# Minibinder variants against a MarR family transcriptional regulator

The target was a MarR family transcriptional regulator from Actinomycetes. The site was almost entirely helical, with aromatic and aliphatic side chains lying among charged and polar ones.

Target sequence: MSRTPDRPPAPLSPEQQETWFAYMRVMLRLGYEMNRQLQTDSELSLPDYDVLNALADSPDGRLQLTALATRLAWERSRLSHHLQRMSARGLVERSPSATDRRATDAVLTAAGRAALAEATPGHADLVRRMFFDGLDPALLPPLRAALEQVHEQVLTHGTLPRPGQPQRRLPGLAAAD

Starting sequence of the 64-residue minibinder: MKKTDMDLLVDDAEIVAEASGDKKLIKEFNKLRKQYLATDSNGVKFALLTKIFSIVTDTVIYPQ

Binder helices 1 and 3 lay against a helical stretch of the target that presented F21, M24, M27, L28 and Y32, along with acidic E18 and basic R25 and R29. The binder's C-terminal loop reached toward target P47 and R78.

All structures and binding outcomes here were computed, with none measured experimentally. Each variant was made from, and compared with, the best design up to that point, called the reference. Edits always refer to binder residues.

## S20M

S20M was predicted to be neutral, and the starting design remained the reference. The serine in helix 1 had no consistent contact with the target, whereas the longer methionine reached the ring of target Y32. Other contacts shifted in both directions: binder F53 gained packing against target L28, for example, while binder L8 lost its contact with target R25. The added hydrophobic contact brought no net advantage.

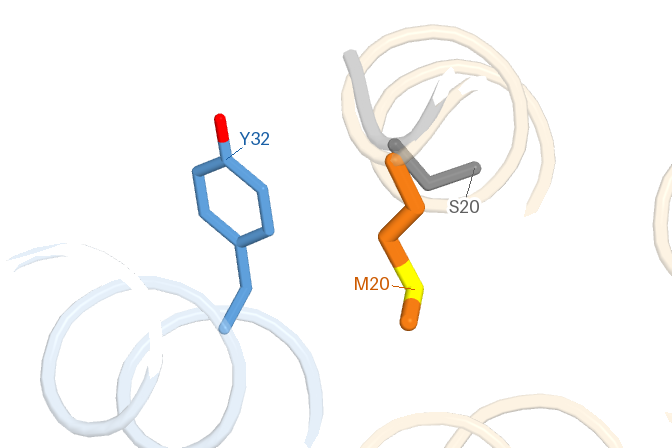
S20M beside target Y32, with the old side chain in gray, the new one in orange and the target residue in blue. Here and below, any dashes link polar atoms that lie close in one sampled model; the text counts only contacts that most of the models share.

## D12Q and F53I

Together, D12Q and F53I were predicted to impair binding and were not kept. In the reference, binder D12 in helix 1 formed salt bridges with target R25 and R29, and binder F53 in helix 3 rested against target M24 and M27. The variant could not be placed reliably on the target, so its contacts were unknown. Losing the negative charge, the aromatic ring or both could have been responsible.

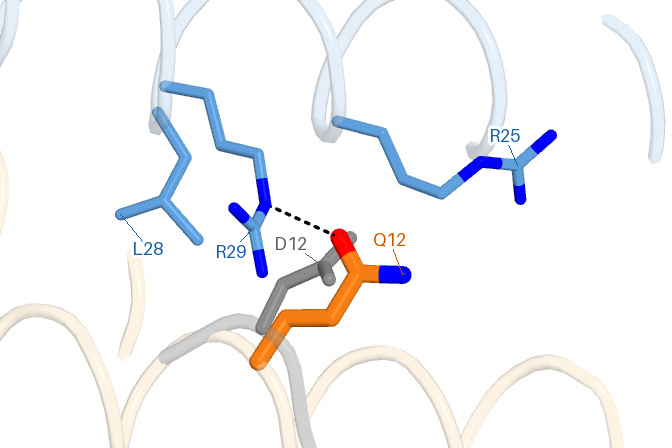
D12Q with target R25, L28 and R29.

## D5Q

Predicted binding was greatly improved by D5Q, and this variant became the reference. The aspartate in helix 1 had touched target F21 but placed a negative charge close to target E18. Glutamine packed against target E18, F21 and A22, made a backbone hydrogen bond to E18 and hydrogen-bonded to R25. Elsewhere, binder N42 and F46 picked up contacts with target Q17, and binder F53 with target L28. The likely explanation was that an uncharged amide relieved the repulsion while still suiting these polar neighbours.

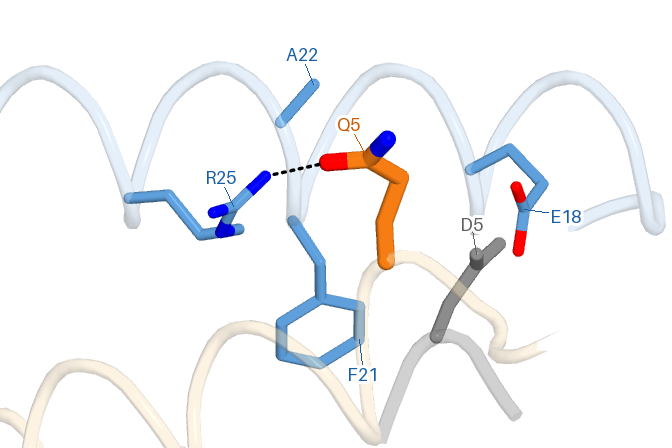
D5Q among target E18, F21, A22 and R25.

## L49E and I61Y

The combination of L49E and I61Y was expected to hurt, so the reference stood. Both positions were in helix 3. Glutamate kept the leucine's contact with target F21 but put a charge against a nonpolar ring. Binder I61 had packed against target G31, Y32 and L46; tyrosine retained only G31 of these and added a hydrogen bond to the backbone of target M27. Either a partly buried charge or the lost packing might have been costly, and the pair did not distinguish them.

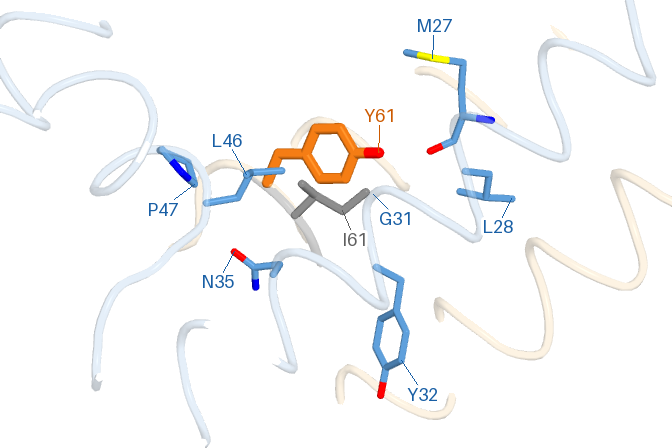
I61Y with target M27, L28, G31, Y32, N35, L46 and P47.

## T4N

With T4N, predicted binding was unchanged, and threonine was retained. This position in the binder's N-terminal loop only grazed target E18 with either side chain. Binder N42 and F46 lost their contacts with target Q17 at no evident cost, suggesting that this edge of the site contributed little.

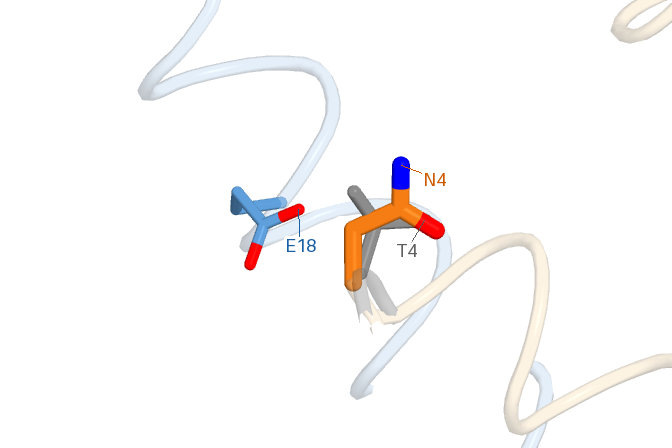
T4N near target E18.

## L49M

L49M was predicted to be strongly deleterious and was dropped. Methionine kept the leucine's contact with target F21 and extended from helix 3 to target M24. However, binder Q5 lost its hydrogen bonds to target E18 and R25 and its packing against A22. The longer side chain may have changed how the binder sat on the target, gaining a local contact at the expense of more useful ones on helix 1.

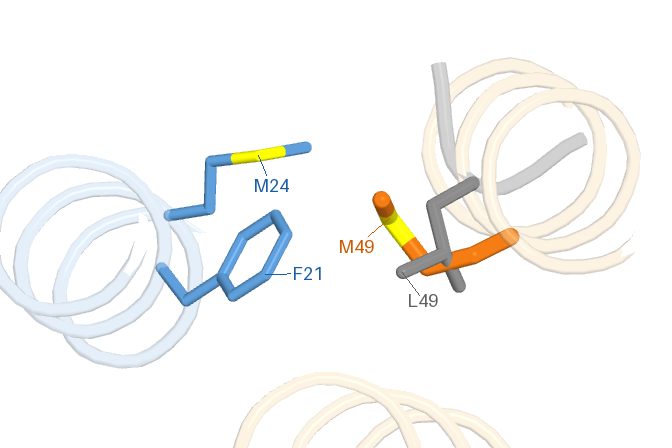
L49M with target F21 and M24.

## D12E

D12E sharply reduced predicted binding, and aspartate stayed. The aspartate had formed salt bridges with target R25 and R29. Glutamate kept the bridge to R29 but merely packed against R25, and binder Q5 lost its contacts with target E18 and A22. Since the charge was the same, geometry was the probable cause: an extra methylene appeared to move the carboxylate away from where it could pair with both arginines.

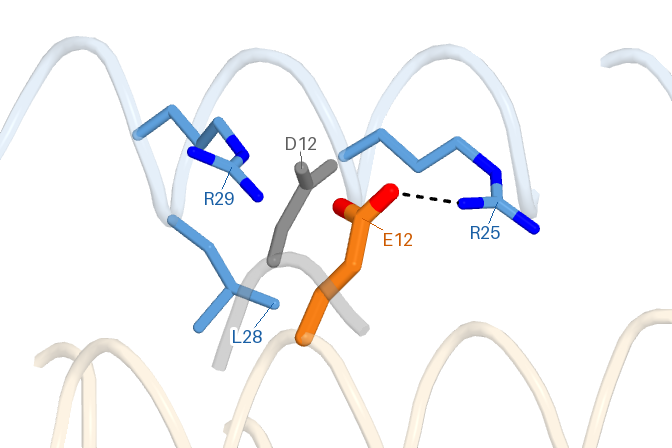
D12E beside target R25, L28 and R29.

## L9F and I15A

L9F with I15A was predicted to be beneficial, and both helix 1 edits joined D5Q in the reference. Binder L9 had packed against target F21, M24 and R25, and phenylalanine kept these contacts while also reaching L28. Alanine at position 15 gave up most of the isoleucine's contact with target R29, and binder F46 lost its contact with target Q17. Fuller coverage of the hydrophobic patch by the ring was a plausible explanation, but neither edit was tried alone, so the credit belonged to the pair.

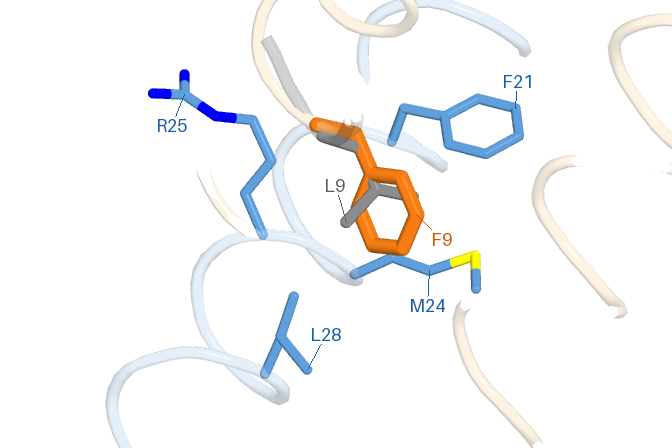
L9F with target F21, M24, R25 and L28.

## L8Q

L8Q was expected to neither help nor hurt and was not carried forward. The leucine in helix 1 lay against target R25, and glutamine preserved that packing while adding a hydrogen bond to the same arginine. Such a bond replaces interactions that both partners could otherwise make with water, which may explain the lack of gain.

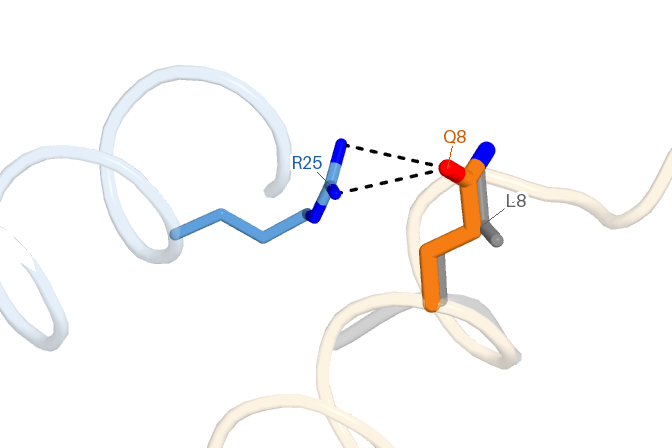
L8Q next to target R25.

## V44I

Predicted binding was unchanged by V44I, which left the reference as it was. Neither valine nor isoleucine at this helix 3 position made lasting contact with the target, so the extra carbon presumably had nothing to add to the interface.

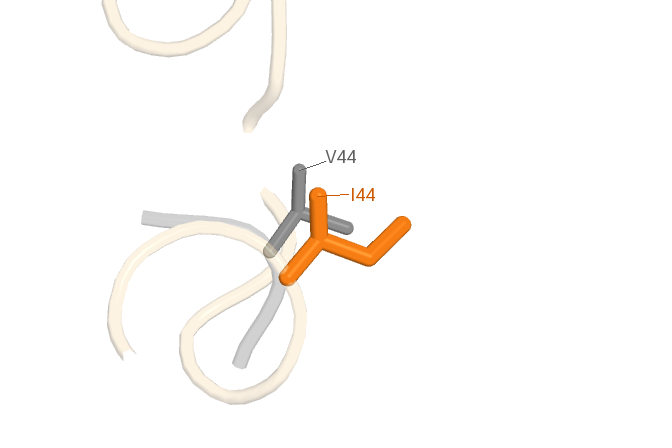
V44I, with no target residue near enough to be drawn.

## N42M

The N42M edit was predicted to be neutral and was not adopted. Asparagine in helix 3 had hydrogen-bonded to target Q17, whereas methionine only brushed it. As with T4N, the bond to Q17 seemed dispensable.

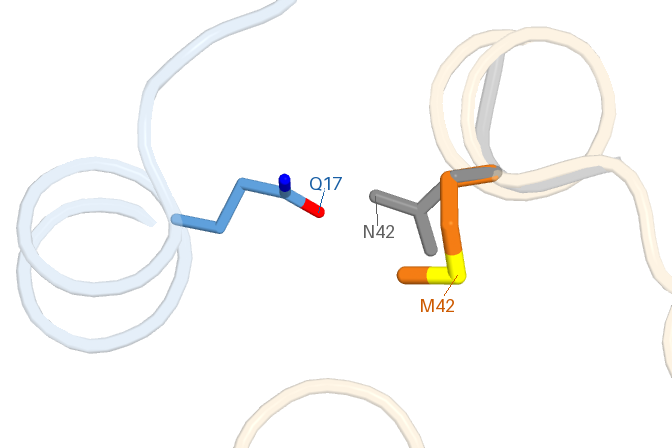
N42M near target Q17.

## D12G

D12G was predicted to impair binding severely and was rejected. Glycine removed the salt bridges to target R25 and R29, leaving only faint contact with L28 and R29. Binder Q5 also lost its backbone hydrogen bond to target E18 and its packing against A22, and binder N42 lost its bond to target Q17. The missing carboxylate was the likely main cause, although glycine also tends to destabilize helices. Taken with D12E, this suggested that the position needed both the charge and the length of aspartate.

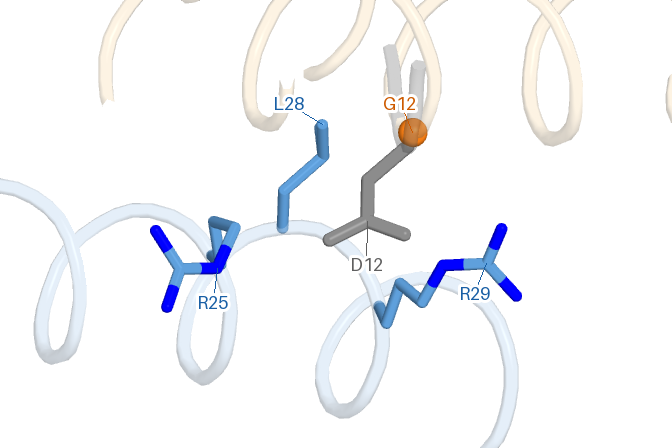
D12G with target R25, L28 and R29.

## Q5N

Q5N left predicted binding unchanged, and glutamine remained in the reference. The shorter asparagine preserved the packing against target E18, F21 and A22 and the hydrogen bonds to E18 and R25, while forming further hydrogen bonds to E18. Asparagine is close in size to the original aspartate, so its parity with glutamine supported the inference that removing the negative charge was what had mattered at position 5.

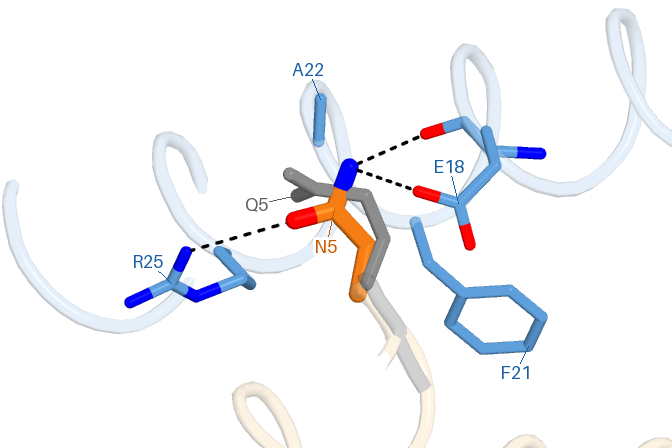
Q5N among target E18, F21, A22 and R25.

## L49V

L49V was predicted to be neutral and was not kept. The smaller valine still met target F21, while binder F53 and V56, further along helix 3, lost their packing against target L28. The full bulk of leucine was apparently unnecessary at this position.

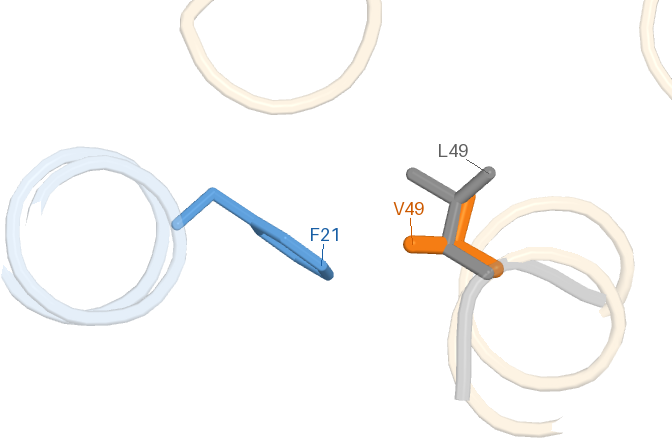
L49V beside target F21.

## A13V and V16L

A13V combined with V16L was expected to hurt substantially, and neither edit was retained. Both enlarged side chains in helix 1 without reaching new partners: position 13 still only skimmed target L28, and position 16 still lay against target L28 and Y32. Further away, binder N42 lost its hydrogen bond to target Q17, and binder Y62 its packing against target R78. Crowding near L28 may have shifted the binder, but the contacts did not clearly explain so large a penalty or show which edit caused it.

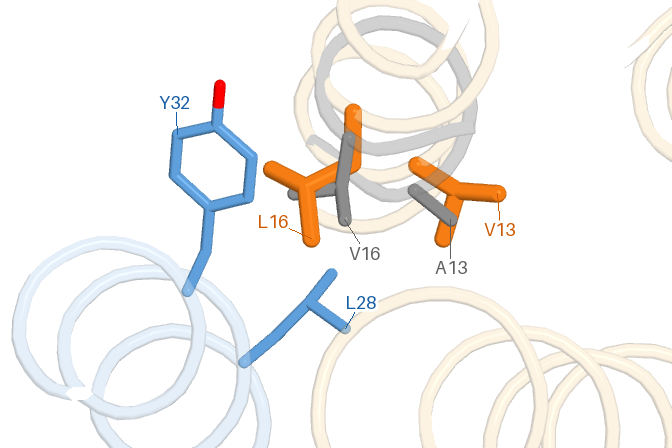
V16L and A13V with target L28 and Y32.

## F53M

For F53M, predicted binding was unchanged, so phenylalanine stayed. Methionine reached from helix 3 to the same target residues as the ring had, namely M24, M27 and L28. This suggested that a large hydrophobic side chain sufficed here without being aromatic.

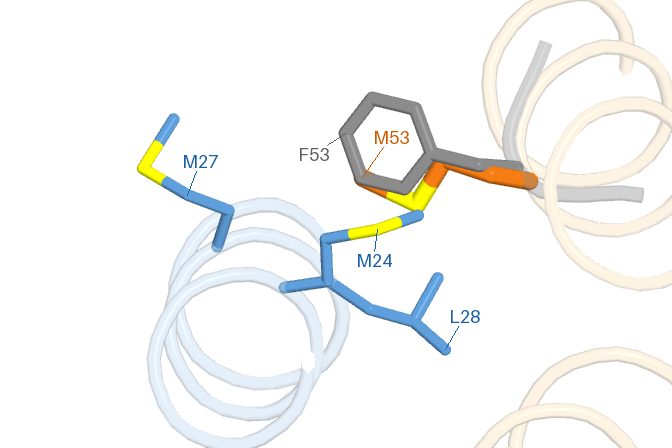
F53M with target M24, M27 and L28.

## L49A

L49A was predicted to improve binding, and this variant became the reference. Alanine still packed against target F21, as leucine had, and binder F53 lost its contact with target L28, so the contacts alone did not explain the gain. The other variants at position 49 offered a clue: methionine was strongly unfavorable, valine was neutral, and glutamate belonged to an unfavorable pair. Space beside F21 may have been limited, with only alanine small enough to let the helices settle more comfortably.

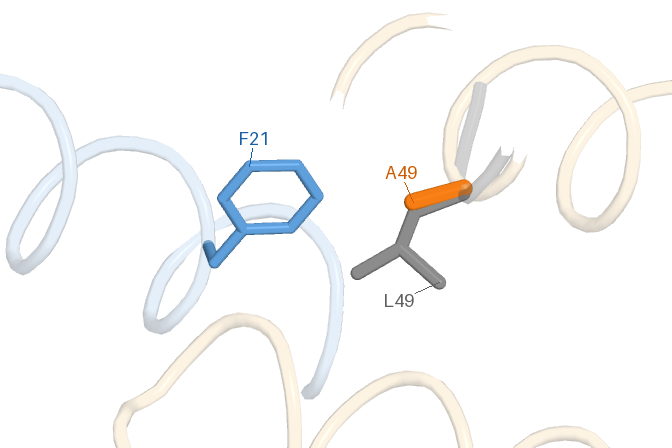
L49A beside target F21.

## T57V and V60T

The pair T57V and V60T was predicted to be neutral, leaving the reference in place. In helix 3, position 57 made only marginal contact with target L28 as either threonine or valine. Threonine at position 60 lost the valine's packing against target Y32 but kept the backbone hydrogen bond to target N35, which required no particular side chain. Both effects may have been small, or they may have cancelled.

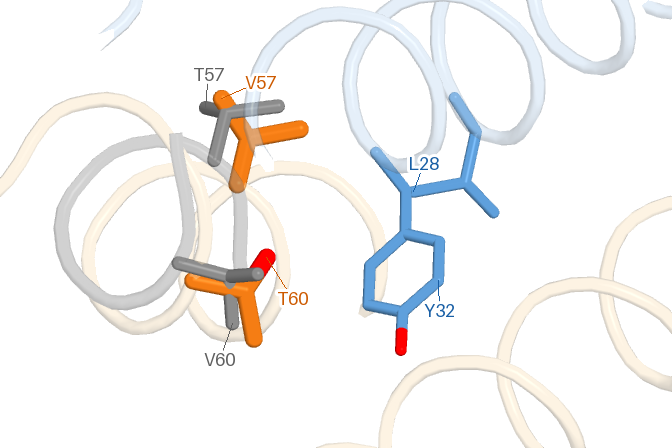
V60T and T57V with target L28 and Y32.

## Final design: D5Q, L9F, I15A and L49A

The best design of the series carried D5Q, L9F, I15A and L49A. Its predicted binding was greatly improved over the start, and its interface was modelled with confidence.

Final sequence: MKKTQMDLFVDDAEAVAEASGDKKLIKEFNKLRKQYLATDSNGVKFALATKIFSIVTDTVIYPQ

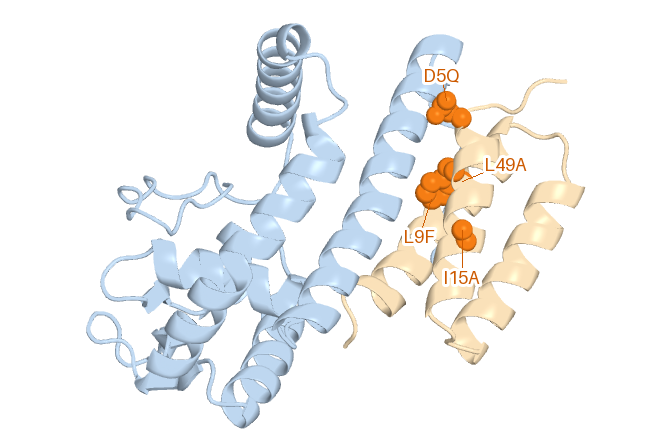
The whole final complex, with the target in pale blue, the binder in pale orange and the side chains that differ from the start as orange spheres.

## What the predictions favored against this target

The clearest preferences lay on binder helix 1. At position 5, the predictions favored an uncharged amide, glutamine or asparagine, able to hydrogen-bond with target E18 and R25. At position 12, they favored aspartate, paired with target R25 and R29; every variant that replaced it fared worse. Between these, phenylalanine at position 9 covered target F21, M24, R25 and L28, and was favored in combination with alanine at position 15.

On helix 3, the predictions favored a small side chain, alanine, at position 49 against target F21, and accepted phenylalanine or methionine at position 53 against target M24 and M27. Binder V16, V56, V60 and I61 continued the hydrophobic surface over target L28, G31 and Y32, while binder F46 and Y62, which were never edited, packed at opposite ends of the site. The edits tried at binder positions 4, 8, 20, 42, 44, 57 and 60 made little difference.

The predictions argued against a negative charge at position 5, a longer or uncharged residue at position 12, and a long side chain such as methionine at position 49. They also disfavored enlarging positions 13 and 16 together, and combining glutamate at 49 with tyrosine at 61. Extra contacts alone were a poor guide: the favored designs matched the target's charges and appeared to cover its hydrophobic patch without crowding it.